The target is the nicotinate dehydrogenase small FeS subunit, from Bacteria.

Target sequence: MKKQVRLVVNGHLWEGEVDVGTTLLDLLRDDMGLTGAKKGCDGGECGACTVLLNGQPVNSCLVLAVSLDGDIVETIEGLDDEESRIIKESYVATGAVQCGFCSPGMIIATKGLLNQNPNPTVEEIETAFVGHLCRCTGYARTVEAVQRAVRLLNEPKQN

Starting design, a 63-residue minibinder: NEEEEEEEEDEELMQILARKLQRMREEGYSPAYIRRVYRRIYNRVPNPALRRRIKRLVDEFLQ

A model of the two together, with the target as the first chain:
């Protein structure tokens, strides 16, 4: 059974008929060629399938595409602005990037946190990652990466 | 013709974005949050006129 789906993906309208069992992850990877979101290990434990849905991080492998109607989806391929670059650089600089499989999901989650809270406390950072159990990089390095990114984003460019 | 098709697609996108904007406000998203999400959308739109329309939509709605 197929239903019409309309999404705004990385700033572009996408429309198509989609089987009712198709996940958002499948749609992104198979129909749009957006393969930065990865099919996760055994149920999304590493957050590899994480994308932004209406600015919030979600496990795209757990979202049915037909449940969406005009929703806004952003994948790692669409995060090329300066904030996103600073986040990515901060993950590298702190050593939070050790496995390329999990890092896109963590970067997406960081972007989602900063959408909600541009100056998060350590507790708020830790809370944002409770549901993201990526053990490749160590939890402490991820907190450091976010803190570095926030410091850089808050620095005056003209200093 | 191609101009009419592009205008129809642009109008569909604008309707979708306007509806979603309304739903995000009803769900309790702050104006600042919505602006951040929509800014990433219109910065990726290649047509400058459409980009300006989306930005205007957001600015007028969130006043």
């Amino acid at each position: 059974m197929k239903k019409q789906v309309r999404l705004v993906v990385n700033g572009h309208l996408w429309e198509g008929e989609v089987d009712v069992g198709t996940t958002l992850l499948d749609l992104l990877r198979d129909d749009m060629g957006l393969t930065g979101a990865k099919k996760g290990c055994d149920g999304g434990e590493c957050g590899a399938c994480t994308v932004l849905l209406n600015g919030q991080p979600v496990n795209s492998c757990l979202v049915l595409a037909v449940s969406l109607d005009g929703d806004i989806v952003e994948t790692i391929e669409g995060l090329d602005d300066e904030e996103s670059r600073i986040i990515k650089e901060s993950y590298v600089a702190t050593g939070a990037v050790q496995c390329g499989f999990c890092s896109p999901g963590m970067i997406i989650a960081t972007k989602g946190l900063l959408n909600q809270n541009p100056n998060p406390t350590v507790e708020e950072i830790e809370t944002a990652f409770v549901g993201h159990l990526c053990r490749c990089t160590g939890y402490a390095r991820t907190v450091e990466a976010v803190q570095r990114a926030v410091r850089l984003l808050n620095e005056p460019k003209q200093n | 013709n191609e101009e009419e098709e592009e205008e129809e697609e642009d109008e569909e996108l604008m309707q979708i974005l306007a509806r979603k904007l309304q739903r995000m406000r009803e769900e309790g998203y702050s104006p600042a949050y919505i602006r951040r999400v929509y800014r990433r959308i219109y910065n990726r739109v290649p047509n400058p006129a459409l980009r300006r329309r989306i930005k205007r939509l957001v600015d007028e709605f969130l006043q």

Nothing here was measured in a laboratory: the structures are computed models, and each effect was judged from how favorable a structure prediction model found the interface.

The first variant carried three mutations, Y33K, V37Y and P46T. In the starting design, Y33 on the binder's second helix hydrogen-bonded to the backbone of the target's N54, G55 and Q56 and packed against G55, N115 and Q116. V37, one turn further along, packed on the target's I72, while P46, in the loop after the helix, only grazed H12. The triple variant's predicted affinity for the target decreased sharply, and the starting design remained the working design. The model no longer placed the binder dependably, so no new contacts can be read. Replacing an aromatic ring with a flexible charged chain may have cost packing at position 33, but the three mutations cannot be separated.

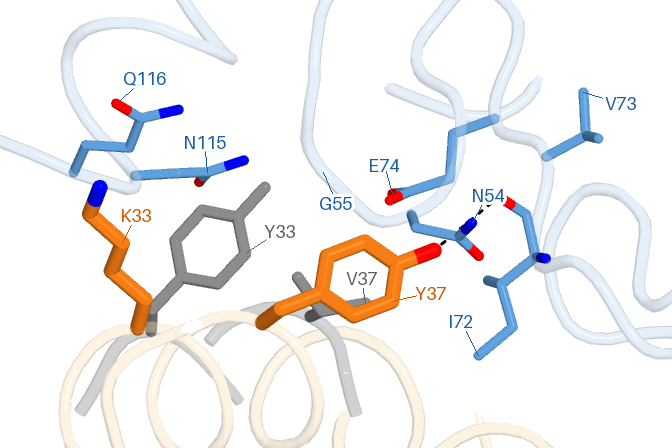
Y33K and V37Y in close-up, with the old side chains in gray, the new ones in orange and the target's residues, including N54, G55, I72 and N115, in blue. These views use one predicted model apiece and draw its polar contacts as dashes; the text goes by what most predictions agree on, which may be fewer bonds.

The next variant was K20D. K20, on the binder's first helix, packed on the target's N54 and I72 and formed a salt bridge with the target's D71. Where K20D was made, this binder's modelled affinity fell a long way, and the mutation was dropped. Again the model gave no trustworthy placement from which to read contacts. The likely reason is charge: an acidic side chain here would face the acidic D71 and repel it where lysine had attracted it.

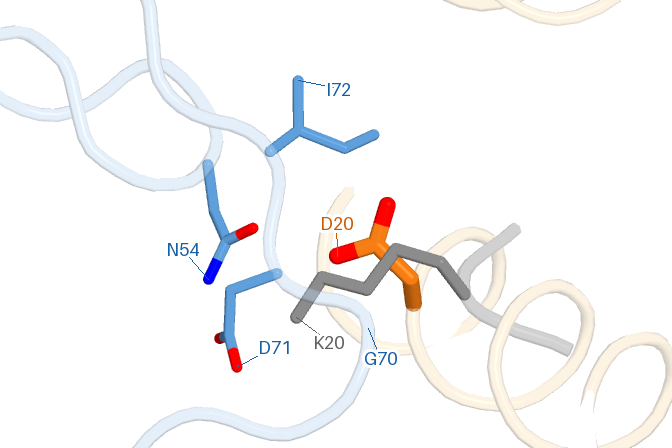
K20D in close-up, with the target's N54, G70, D71 and I72.

K20R changed the same lysine, with its salt bridge to D71 and its packing on N54 and I72, into another basic residue. The K20R variant looked, by prediction, like a better binder than the starting design, and it became the working design. R20 kept the salt bridge and the packing, added packing on D71 itself, and hydrogen-bonded to the backbone of the target's D69. Arginine's larger, still positive head group can form more hydrogen bonds than lysine's, which probably accounts for the gain.

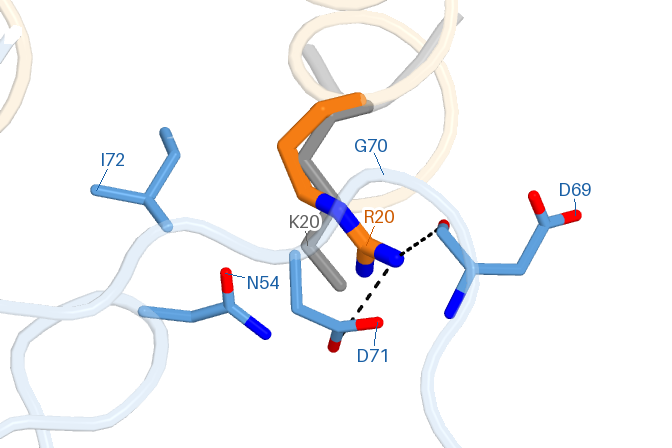
K20R in close-up, with the target's N54, D69, G70, D71 and I72.

A32Y came next, near the start of the binder's second helix. A32 had no steady contact with the target. Relative to the working design, A32Y strengthened the computed association with the target, and it was carried forward. Y32 packed on the target's N115 and P118 and hydrogen-bonded to the backbone of L114. The binder's R36, one turn along, also gained packing on L114 and a hydrogen bond to N115, though it now sat near the like-charged K111. A broad aromatic side chain that also carries a hydroxyl plausibly used a surface that alanine was too small to reach.

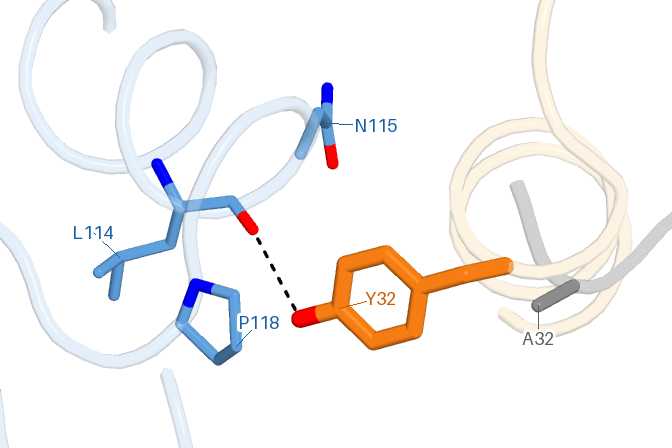
A32Y in close-up, with the target's L114, N115 and P118.

R44N altered the far end of the second helix. There the binder's R44 packed on the target's N10 and G78, hydrogen-bonded to the backbone of N10 and formed a salt bridge with D80. The binder bearing R44N was predicted to stick to the target as well as the working design did, so the working design stayed as it was. N44 still packed on N10 and hydrogen-bonded to the backbone of G78, but it gave up the salt bridge. The new polar contact may have offset that loss, or the salt bridge may have counted for little at this edge.

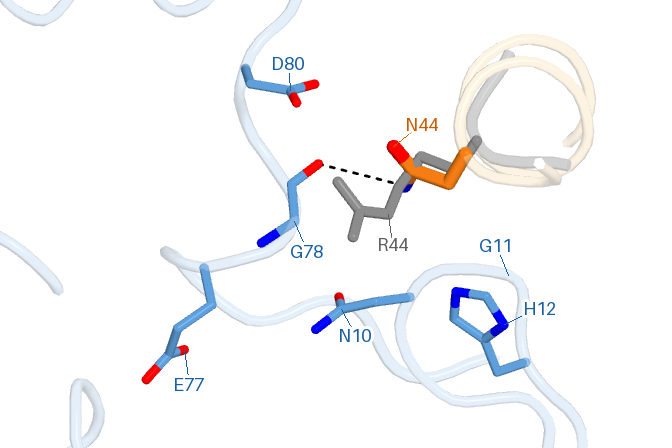
R44N in close-up, with the target's N10, G11, H12, E77, G78 and D80.

R20L returned to the first helix, where the binder's R20 held D71 by a salt bridge, hydrogen-bonded to the backbone of D69 and packed on N54, D71 and I72. Following R20L, the modelled binder–target complex showed impaired binding, and R20 was retained. L20 still packed on N54 and I72 but lost every polar contact. The binder's R23 picked up a salt bridge with D71, which evidently did not make up the difference. An uncharged side chain cannot pair with the acidic D71, and that is the probable cause.

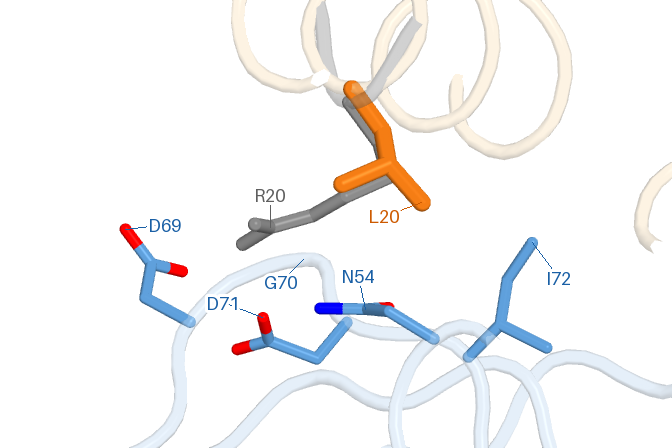
R20L in close-up, with the target's N54, D69, G70, D71 and I72.

R23A removed the arginine one turn further along the same helix, which formed a salt bridge with the target's D69. The R23A variant's predicted affinity for the target was maintained, and the working design was left unchanged. A23 made no steady contact, but the binder's R19 now formed a salt bridge with D69. One arginine apparently stood in for the other, so the charge pairing survived.

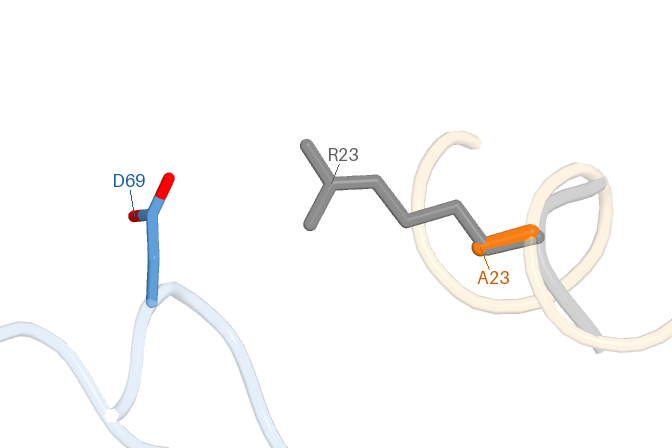
R23A in close-up, with the target's D69.

R20F put an aromatic ring where the binder's R20 paired with D71, bonded to the backbone of D69 and packed on N54 and I72. Where R20F was made, this binder's expected affinity slipped badly, and the mutation was not kept. The model offered no reliable placement, so the new contacts are unknown. Phenylalanine, like leucine, lacks the positive charge that suits D71; why it fared so much worse than leucine is not explained by any contact, though its bulk may matter.

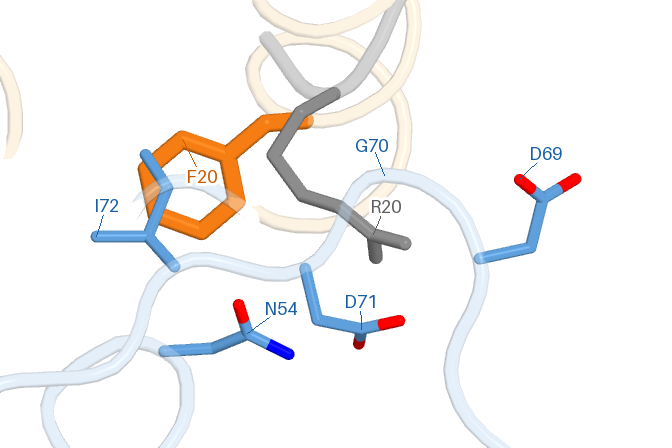
R20F in close-up, with the target's N54, D69, G70, D71 and I72.

R40Y changed a residue on the second helix. The binder's R40 formed a salt bridge with the target's E74 and packed on E74, L79 and K111, but it also lay close to the positive charge of K111. The R40Y variant looked, in the model, like neither a better nor a worse binder than the working design, which stood. Y40 packed only on E74. Losing the attraction to E74 may have been balanced by losing the repulsion from K111.

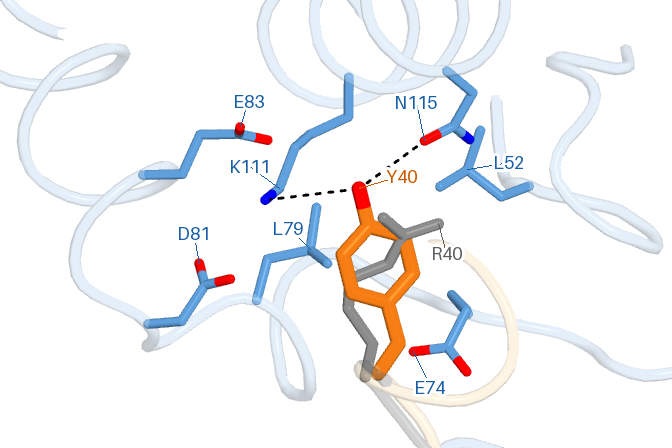
R40Y in close-up, with target residues including E74, L79, E83, K111 and N115.

The same R40Y then appeared alongside Y33F and R39K. The binder's Y33 hydrogen-bonded to the backbone of N54, G55 and Q56 and packed on N54, G55, N115 and Q116; R39 lay at the margin near E83; R40 made the contacts just described. Relative to the working design, the three mutations together did not alter the predicted association with the target, and none was adopted. F33 lost the hydrogen bonds but kept the packing and extended it to Q56, K39 touched nothing steadily, and Y40 gained contacts with N10 and G78. The retained aromatic packing may have cushioned the loss of the hydroxyl, though the combination does not isolate it.

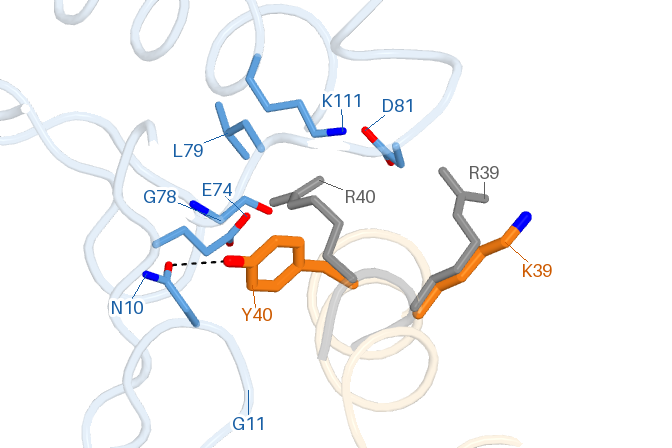
R39K and R40Y in close-up, with target residues including N10, E74, G78, L79 and K111.

Y32K replaced the tyrosine that packed on the target's N115 and P118 and hydrogen-bonded to the backbone of L114. The binder bearing Y32K was predicted to stick to the target much worse than the working design, and Y32 stayed. K32 only brushed P118, and the binder's R36 lost its packing on L114 and its hydrogen bond to that residue's backbone. Lysine has no aromatic face to lay against this surface, which probably explains much of the drop.

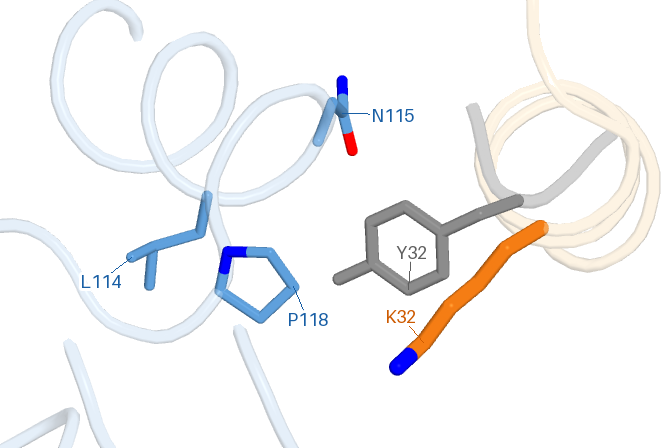
Y32K in close-up, with the target's L114, N115 and P118.

E12R, V45A and P46S were made together. The binder's E12, on the first helix, formed a salt bridge with the target's R6 and packed on L13, but sat close to the like-charged E15. V45 and P46, in the loop after the second helix, lay only at the margins of G11 and H12. Following these three mutations, the binder–target complex showed improved binding in the prediction, and all three were carried forward. R12 formed a salt bridge with E15, while A45 and S46 made no steady contact. Turning a repulsion from E15 into an attraction is a plausible source of the gain, but the loop mutations were never tested apart from it.

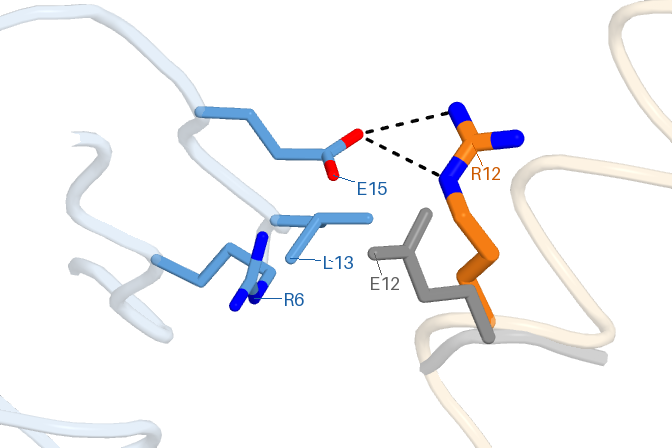
E12R in close-up, with the target's R6, L13 and E15.

L13M altered the neighboring residue on the first helix, where the binder's L13 packed on the target's V8. The L13M variant's computed affinity for the target was maintained, and the working design did not change. M13 packed on the target's own L13 instead of V8. One nonpolar contact had replaced another, which fits the even result.

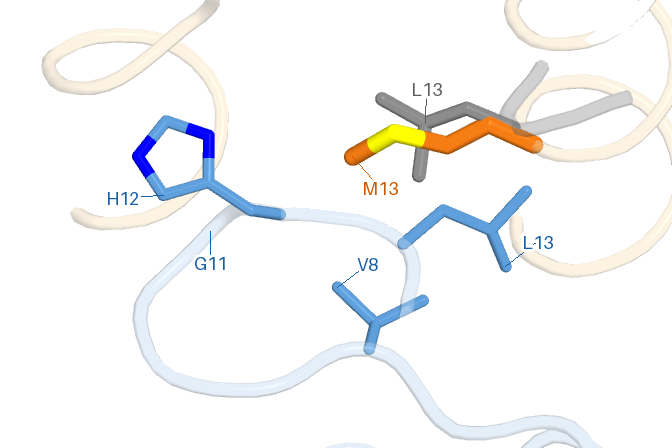
L13M in close-up, with the target's V8, G11, H12 and L13.

I41V trimmed a residue on the second helix that packed on the target's G11 and I72. Where I41V was made, this binder's predicted affinity was preserved, and isoleucine remained. V41 kept its packing on I72 and lost G11. Valine has nearly the same branched, nonpolar shape, so the main contact probably survived the small loss of size.

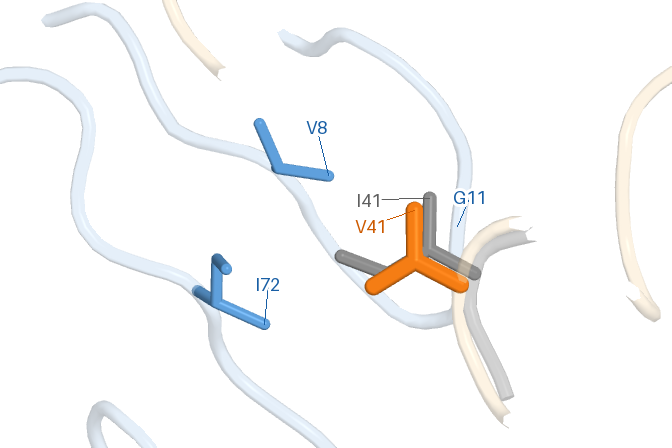
I41V in close-up, with the target's V8, G11 and I72.

L13M then returned, paired with R40A. As before, the binder's L13 packed on V8, while R40 packed on E74 and K111 and formed a salt bridge with E74 despite the nearby charge of K111. The L13M and R40A variant looked, by prediction, like a better binder than the working design, and took its place. M13 packed on the target's L13, joined there by the binder's E9; the binder's L17 added packing on I72, and A40 was left only skirting E74. Since L13M alone had made no difference, the gain came from R40A or from the pair acting together. Relief from the repulsion by K111 is one possible reason.

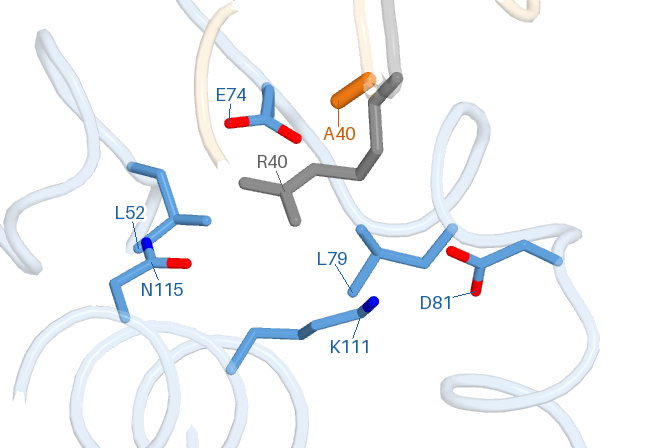
R40A in close-up, with target residues including E74, L79, K111 and N115.

Y33H exchanged the binder's tyrosine, with its hydrogen bonds to the backbone of N54, G55 and Q56 and its packing on N54, G55, N115 and Q116, for a smaller ring. Relative to the working design, Y33H did not alter the modelled association with the target, and tyrosine was kept. H33 hydrogen-bonded to the backbone of N54 and packed on G55 only. The binder's M24 gained packing on N54 as R20 lost it. Histidine is also an aromatic ring able to hydrogen-bond, which may be why the thinner set of contacts sufficed.

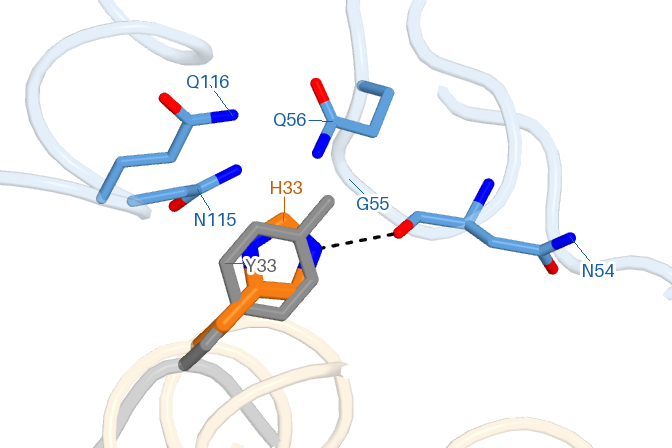
Y33H in close-up, with the target's N54, G55, Q56, N115 and Q116.

I41L moved the branch point of the side chain that packed on the target's I72. The binder bearing I41L was predicted to stick to the target worse than the working design, and isoleucine stayed. L41 still packed on I72, and the binder's M13 and V37 even gained packing on V8 and N54. These contacts do not explain the loss; a poorer fit of leucine's different shape is only a possibility.

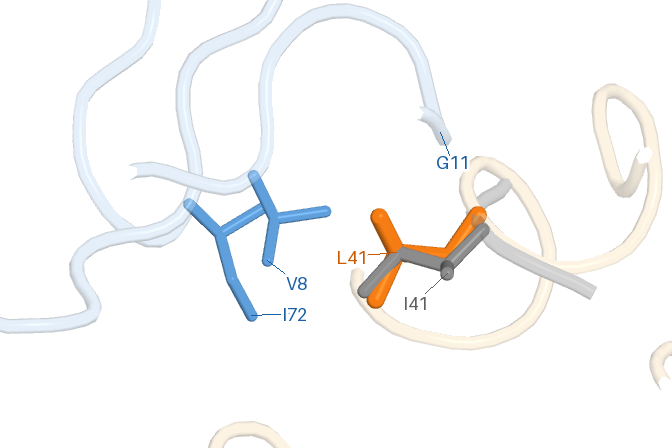
I41L in close-up, with the target's V8, G11 and I72.

I41F placed an aromatic ring at the same position, again in place of packing on I72. Following I41F, the binder–target complex showed severely impaired binding in the model, and the mutation was rejected. F41 packed on V8 and G11 and no longer on I72. The ring was probably too large for the space that isoleucine had filled.

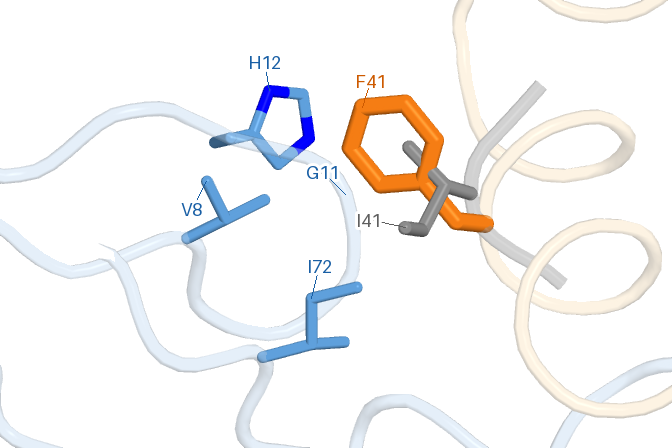
I41F in close-up, with the target's V8, G11, H12 and I72.

The best design overall was therefore the one that combined K20R, A32Y, E12R, V45A, P46S, L13M and R40A, and it was predicted to bind far better than the starting design.

Best design: NEEEEEEEEDERMMQILARRLQRMREEGYSPYYIRRVYRAIYNRASNPALRRRIKRLVDEFLQ

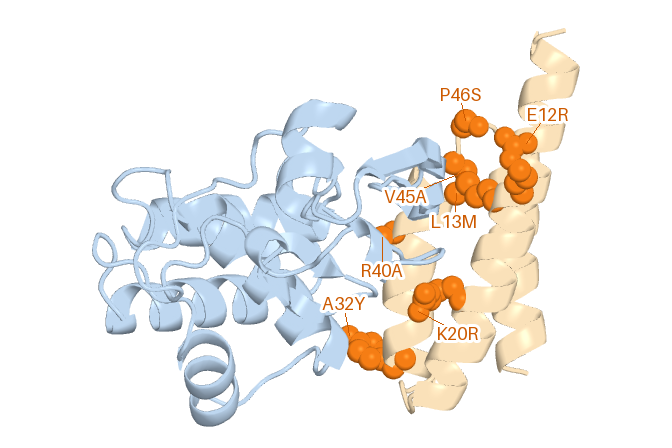
The whole complex, with the target in pale blue, the binder in pale orange and the side chains that differ from the starting design as orange spheres.

What the predictions favor for this target is a binder that meets its acidic loop with positive charge and its nonpolar and flat patches with well-fitted side chains. Position 20 was the clearest case: arginine, opposite D71 and beside D69, did better than lysine, while leucine, phenylalanine and aspartate all did worse. Arginines at 19 and 23 could apparently cover for each other at D69.

On the second helix, position 32 favored tyrosine against L114, N115 and P118, over both alanine and lysine. Position 33 tolerated histidine, and phenylalanine in company; lysine there appeared only in a failed combination. Position 41, against I72, favored isoleucine or valine, and disfavored leucine and especially phenylalanine. Position 13 accepted either leucine or methionine.

The charges at the edges call for more caution. Arginine at 12, facing E15, and alanine at 40, away from K111, both belonged to improved designs, but neither was tested alone. Position 44 accepted asparagine in place of arginine. The predictions advise most strongly against acidic side chains near D71, lysine at position 32, and bulky rings at positions 20 and 41.